The target is an HPF/RaiA family ribosome-associated protein from Aromatoleum sp.

Target sequence: MQLPLQIVFHGLDPSEAIEARIRAKVEKLETFHHGIMSCRVTVEQQRGHRNHDHRFNVRVDLHIPGHELAVNRNHDADVYVALRDAFNAAGRLLEDEVRQQRGAVKAHELPQHGRIARLDVDGGHGYIETPTGEEVYFSRENVIEPPFENIEVGAEVQFLLEPGKNTLLARRVTVGKHEFGA

Starting minibinder: MKEVIERLERLKERLNKIEEAVNREIYRENGVTGNPDKLPKPVREKQFKIGQAFDDVADAIDEIIDKLRELQ

The two are predicted to dock like this:
């Protein structure tokens, strides 16, 4: 799993069953949204006034390029429904954020500049930080030069920004500064 | 197309209610109150697989919704 994940339990003992369900949901979320940098899931059980009241709260905290997103969902008796509700809400929040970023970038293919912030060489992808602090996902196949394996964190790059499935992508990534000449 | 997307969102809500009812019956049959770790291991594993099936259906509905929004 390339995505850093922290699972925290409050008001109940750590649960292998709940953790397994959370990991499956995080894996699916990561499959749809390549821009997620880290995830923290907090599961809380609150004891009610009655023996049969088992209020569960699930909080999902996501770090994406340029933003921190959080959702929180409750269910009176079923932690797994709270989990699904929380992750459905998280996925929808991510989709809305990507849609807003697409609108802000506009449809023009103007070259962008940035520097390599993170690389996962074995996973074949990385992230570019722009001068405004936004981070943009790219994969090995998006790199023009040098070969992806020769790219170093901190390198200055030029790229074209385009919408991807549920995230923004950098394509035609080239190491080096762009200078006006013509 | 907006009406179809809204119906699909309501279907996901109904799916949640169905899973809740299934889990409630599992907990009742085993004398457990809402903590899956207190279920016998074979029952917990079955509940997990059932939950994954609900997740798969919800994901398929989301995929359809995404495609419909791309057509607008």
């Amino acid at each position: 799993m390339q995505l850093p994940l922290q699972i925290v339990f409050h008001g109940l003992d750590p649960s292998e069953a709940i953790e397994a369900r959370i990991r499956a949901k995080v894996e699916k979320l990561e499959t749809f949204h390549h821009g997620i940098m880290s995830c923290r899931v907090t599961v809380e059980q609150q004891r009610g006034h009655r023996n049969h009241d088992h209020r569960f709260n699930v909080r999902v905290d996501l770090h994406i390029p340029g933003h921190e997103l959080a959702v929180n969902r409750n269910h009176d008796a079923d932690v797994y429904v709270a989990l699904r509700d929380a992750f459905n809400a998280a996925g929808r929040l991510l989709e809305d954020e990507v849609r807003q970023q697409r609108g802000a970038v506009k449809a023009h293919e103007l070259p962008q500049h940035g520097r390599i912030a993170r690389l996962d060489v074995d996973g074949g992808h990385g992230y570019i930080e722009t001068p405004t602090g936004e981070e943009v996902y790219f994969s090995r196949e998006n790199v023009i030069e040098p070969p992806f394996e020769n790219i170093e964190v901190g390198a200055e790059v030029q790229f074209l920004l385009e919408p991807g499935k549920n995230t923004l992508l950098a394509r035609r990534v080239t190491v080096g500064k762009h200078e006006f000449g013509a | 197309m907006k009406e179809v997307i809204e119906r699909l969102e309501r279907l996901k809500e109904r799916l949640n209610k169905i899973e809740e009812a299934v889990n409630r019956e599992i907990y009742r049959e085993n004398g457990v109150t809402g903590n899956p770790d207190k279920l016998p291991k074979p029952v917990r594993e079955k509940q997990f697989k059932i939950g994954q099936a609900f997740d798969d259906v919800a994901d398929a509905i989301d995929e359809i919704i995404d495609k419909l929004r791309e057509l607008q």

All structures and binding changes here are a model's predictions, not measurements.

Q: Any binding benefit from the binder mutations P36M+G51M?

A: Yes, a predicted benefit over the starting design. In the binder's loop, M36 keeps proline's contacts with target V79 and Y80 and trades I18 for D78. In helix 2, M51 rests on target Y80, where glycine offered a backbone hydrogen bond to target R21. Extra nonpolar packing around Y80 may explain the gain, but the binder also shifts, and neither mutation can be credited alone. This design becomes the parent, the best so far, on which new mutations are made.

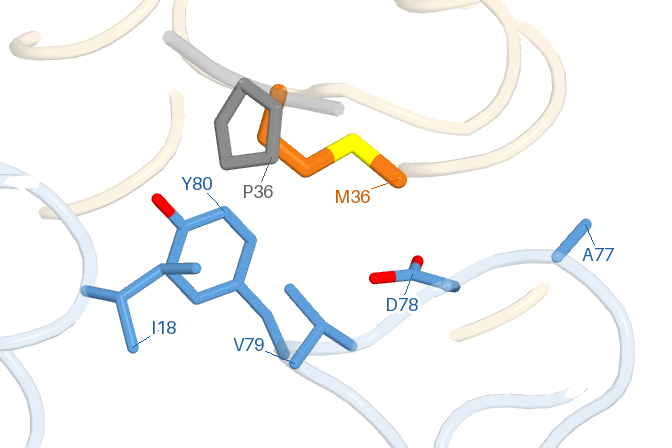
P36M near target I18, D78, V79 and Y80, with the old side chain gray, the new one orange and target residues blue. These views use one predicted model apiece and draw its polar contacts as dashes; a bond that most other predictions lack is treated as absent in the text.

Q: Does N23L leave the binder binding better or worse than the parent?

A: Worse, by prediction. N23, in helix 1, hydrogen-bonds to target D78, which leucine only grazes. A carboxylate probably prefers the amide to a nonpolar neighbor. The parent keeps N23.

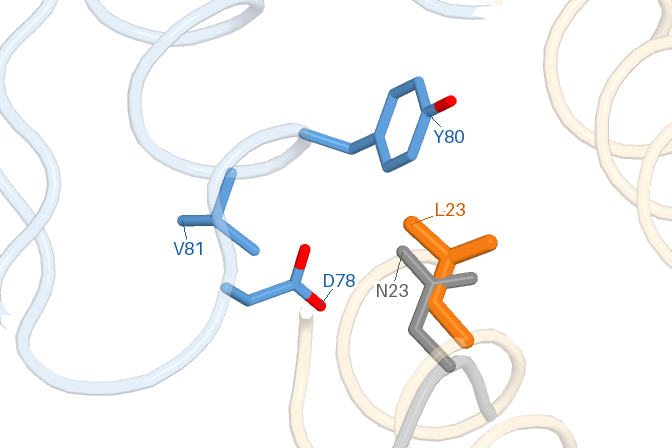
N23L beside target D78, Y80 and V81.

Q: Where does the Q52D design land relative to the parent?

A: Above it in predicted binding. Q52, in helix 2, hardly reaches target R21, whereas aspartate forms a salt bridge with it. Pairing opposite charges likely supplies the gain, and D52 is carried forward.

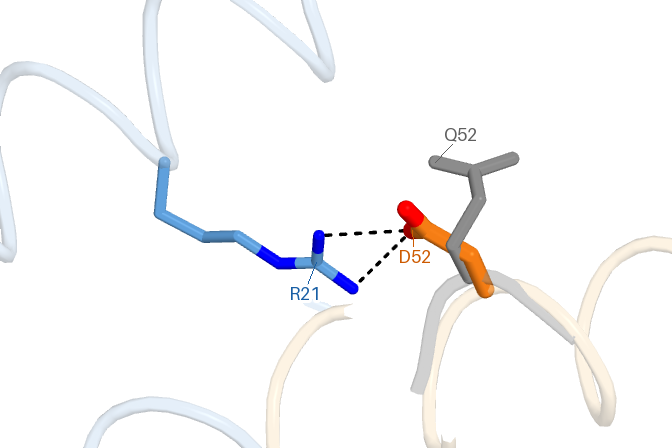
Q52D beside target R21.

Q: Any binding penalty from D37L?

A: None; it's a predicted bonus. This loop position gives up a hydrogen bond to target S15 and settles against target F56. Binder M36 and R44 also gain packing with target V79 and Y80, respectively. Covering nonpolar surface seems worth more here than the polar contact. L37 joins the parent.

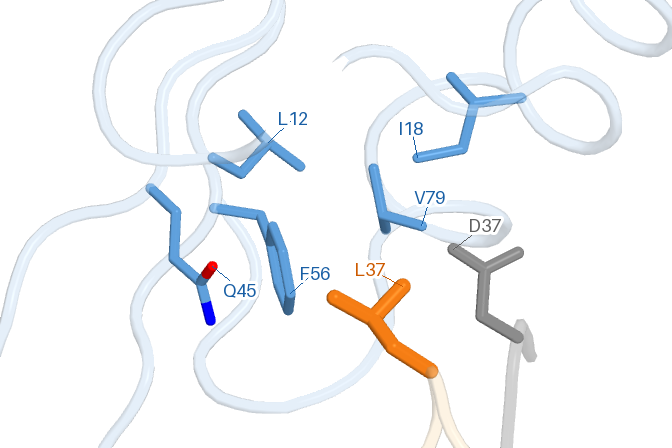
D37L among target L12, I18, F56 and V79, with the old binder laid onto the new pose.

Q: Could you let me know whether E20D+N23G is likely to hurt the interaction?

A: Yes, it is predicted to hurt badly. In helix 1, the shorter D20 retains the salt bridge to target R84 but loses the packing against V81, while G23 gives up the hydrogen bond to target D78. Glycine may also loosen the helix. The two mutations' effects cannot be separated, and both are dropped.

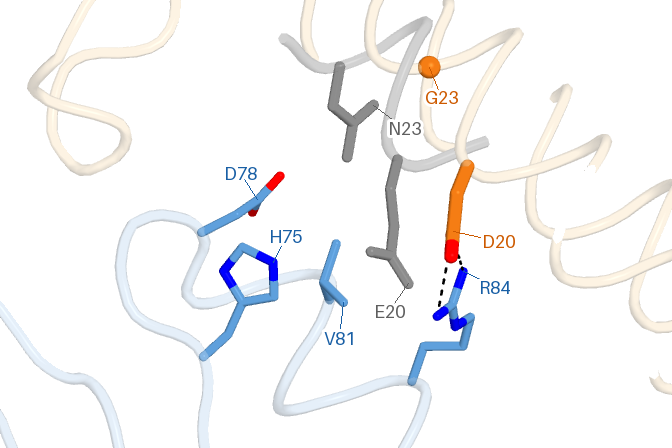
E20D+N23G near target H75, D78, V81 and R84.

Q: After D55K+D59K, does the binder hold the target more or less tightly?

A: Far less tightly, the model suggests. In helix 2, D55 forms salt bridges with target R21 and K25, and D59 with target K28. Lysines would presumably be repelled by this basic patch, though the model cannot place the variant reliably, so its contacts are unknown. Both aspartates stay.

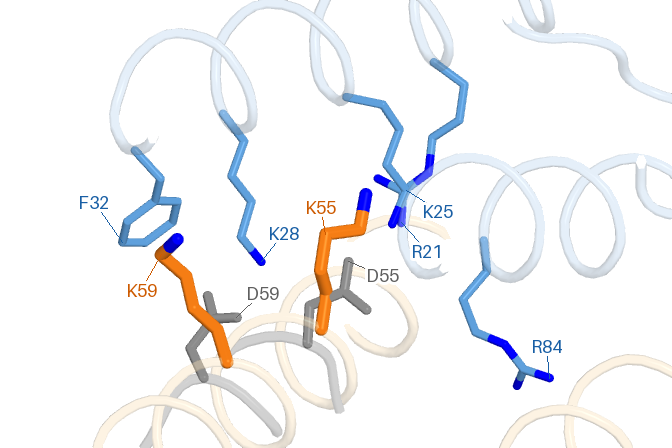
D55K+D59K laid onto the parent's pose, near target R21, K25 and K28.

Q: Any binding benefit from D52Q?

A: None; it's a large predicted liability. Restoring glutamine replaces the salt bridge to target R21 with glancing contacts to R21 and A24. The binder shifts, and its L37 leaves target F56. Binder E19 picks up a bridge to R21, apparently without compensating. This supports a negative charge at position 52, so D52 remains.

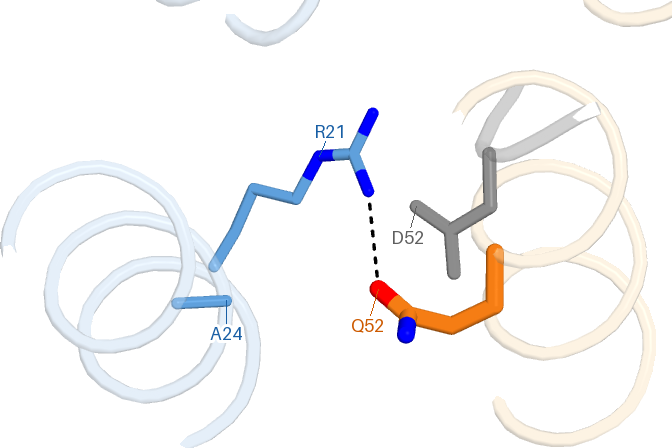
D52Q beside target R21 and A24.

Q: Tell me whether N16Y makes binding better or worse than the parent's.

A: Worse, as modelled. N16, in helix 1, lies against target R84 and shares a backbone hydrogen bond with it. Tyrosine keeps the packing but bonds to target N88 instead. Meanwhile, binder N23 loses target D78 and binder L37 loses target F56, so the bulky ring may disturb the fit elsewhere. The parent is unchanged.

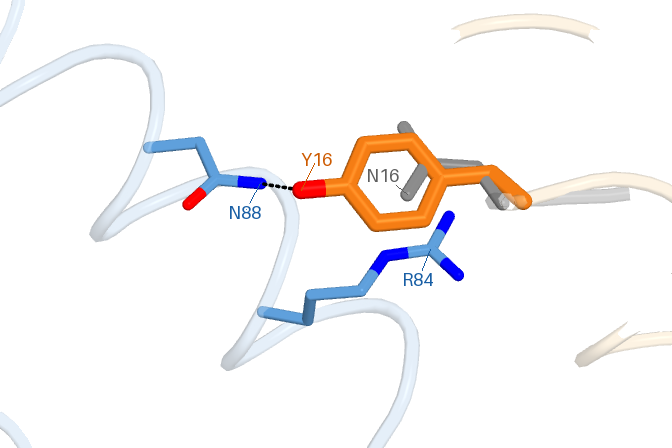
N16Y beside target R84 and N88.

Q: Where does E20D+F48M land relative to the parent?

A: Far below it in predicted binding. D20 again holds target R84 but lets go of V81. In helix 2, F48 lies against target R21 and Y80, whereas methionine only brushes A17 and R21. Lost packing at either position could be responsible, and neither mutation is kept.

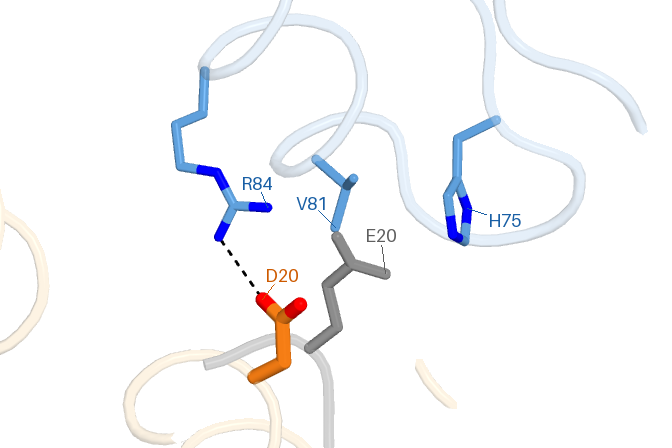
E20D near target H75, V81 and R84.

Q: Any binding penalty from F48L+D52I?

A: Yes, a heavy predicted penalty. These helix 2 mutations remove both the ring that meets target R21 and Y80 and the charge that pairs with R21. No dependable structure of the complex emerges, so it is only an inference that aliphatic side chains cannot do these jobs. Both are discarded.

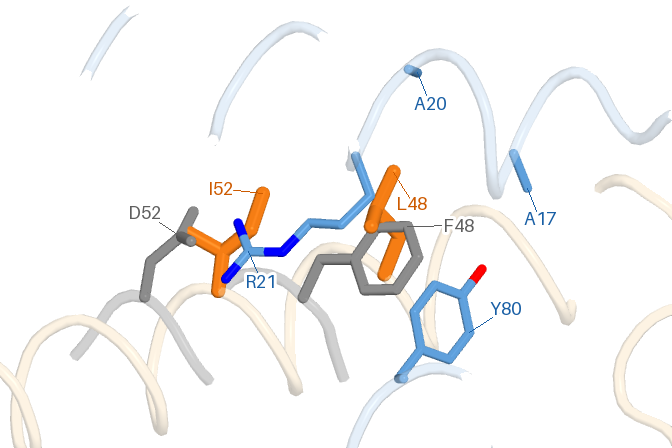
F48L+D52I near target A17, A20, R21 and Y80.

Q: Is F48A likely to hurt the interaction with the target?

A: Yes, it is expected to hurt severely. Alanine loses target Y80 and scarcely reaches R21, and binder R44 comes away from target A17 and Y80. This single mutation isolates F48, whose broad ring probably fills space that a methyl group cannot. Phenylalanine stays.

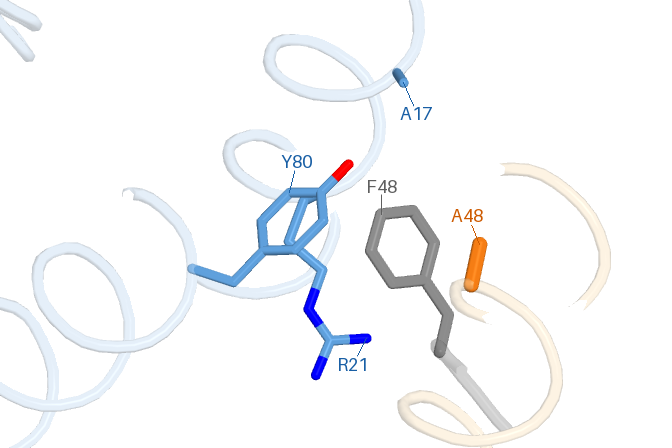
F48A near target A17, R21 and Y80.

Q: After Q47M, does the binder hold on more or less tightly?

A: Apparently neither; predicted binding is about the same. Q47, in helix 2, skims target D78 and Y80, while methionine makes fuller contact with Y80. That may be offset by binder L37 leaving target F56 and binder D55 losing its bridge to target R21. The parent retains Q47.

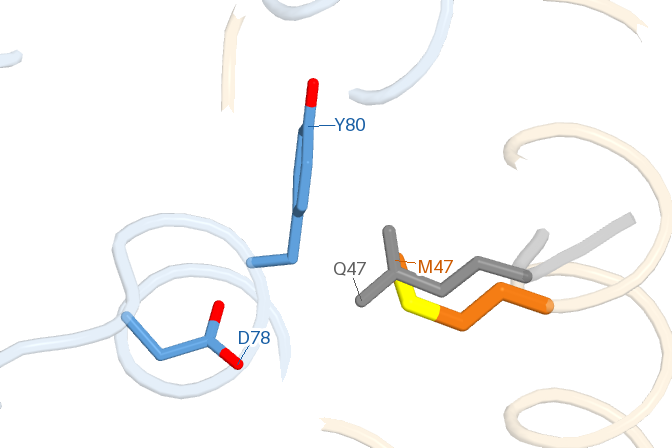
Q47M beside target D78 and Y80.

Q: Any binding benefit from D55M?

A: None; predicted binding falls sharply. Methionine cannot make aspartate's salt bridges to target R21 and K25, and the variant's placement is too uncertain to show new contacts. Since even a neutral replacement fares badly, position 55 seems to need its negative charge. D55 stays.

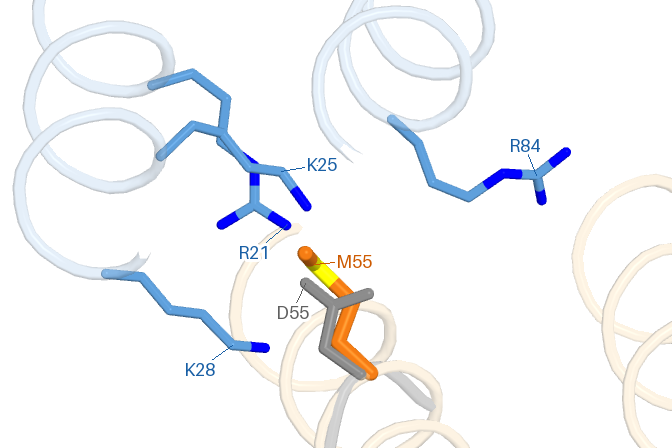
D55M laid onto the parent's pose, near target R21, K25, K28 and R84.

Q: Does R44W leave binding better or worse than the parent's?

A: Better, by prediction. R44, in helix 2, touches target A17 and Y80, whereas tryptophan lies along E16, A17 and A20 of a target helix. The small alanines plausibly leave room for its flat ring. Binder K41 also gains a salt bridge to target E16, and binder Q47 now leans on target Y80. W44 is carried forward.

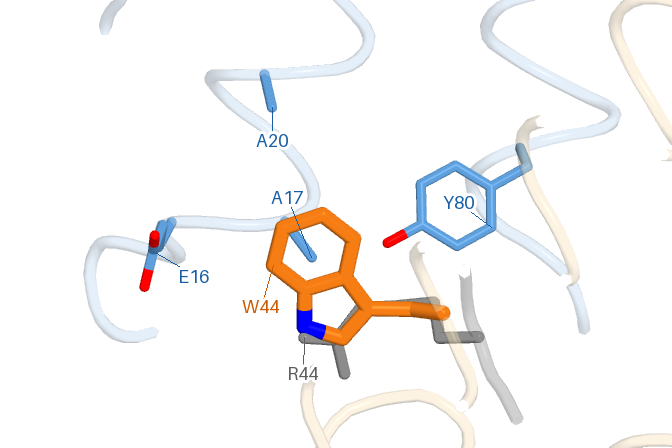
R44W near target E16, A17, A20 and Y80.

Q: Where does N16Y land relative to this new parent?

A: On par in predicted binding. Tyrosine again rests on target R84 and trades the backbone hydrogen bond there for a bond to N88, while binder N23 loses target D78. This time binder L37 keeps target F56, which may soften the cost, though the contacts do not settle why the outcome differs. N16 stays.

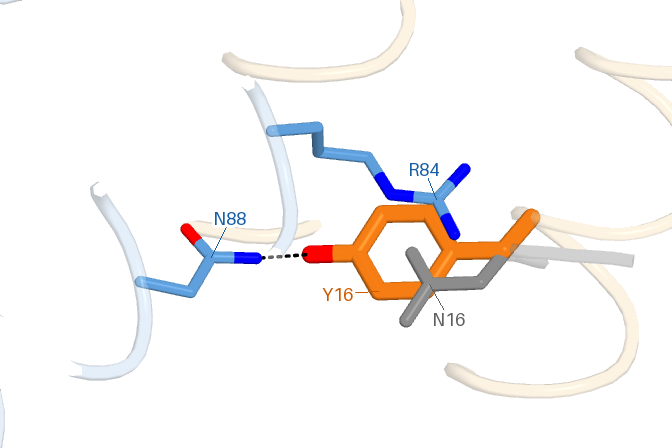
N16Y near target R84 and N88.

The best design overall carries P36M+D37L+R44W+G51M+Q52D. Its interface is confidently modelled, and its predicted binding is far better than the starting design's.

Final sequence: MKEVIERLERLKERLNKIEEAVNREIYRENGVTGNMLKLPKPVWEKQFKIMDAFDDVADAIDEIIDKLRELQ

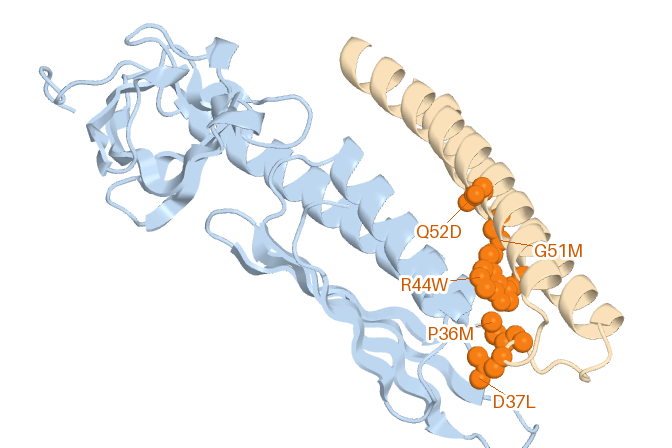
The whole final complex, with the target pale blue, the binder pale orange and the side chains that differ from the start as orange spheres.

Against this target, the predictions favor acidic side chains at binder positions 52 and 55, and probably 59, facing the basic run of target R21, K25 and K28. They favor aromatic rings at binder 48, against target R21 and Y80, and at binder 44, over target A17 and A20. Leucine suits binder 37 beside target F56, and methionines at binder 36 and 51, tested only together, suit the surface around target Y80. In helix 1, the favored designs keep N23 as a hydrogen-bond partner for target D78, and E20, long enough to reach both target V81 and R84.

The predictions disfavor removing the charge at binder 52 or 55, putting lysines opposite the basic patch, shrinking binder F48 or making binder 23 nonpolar. Shortening binder E20 is also suspect, though never tested alone, and tyrosine at binder 16 or methionine at binder 47 brings no predicted gain.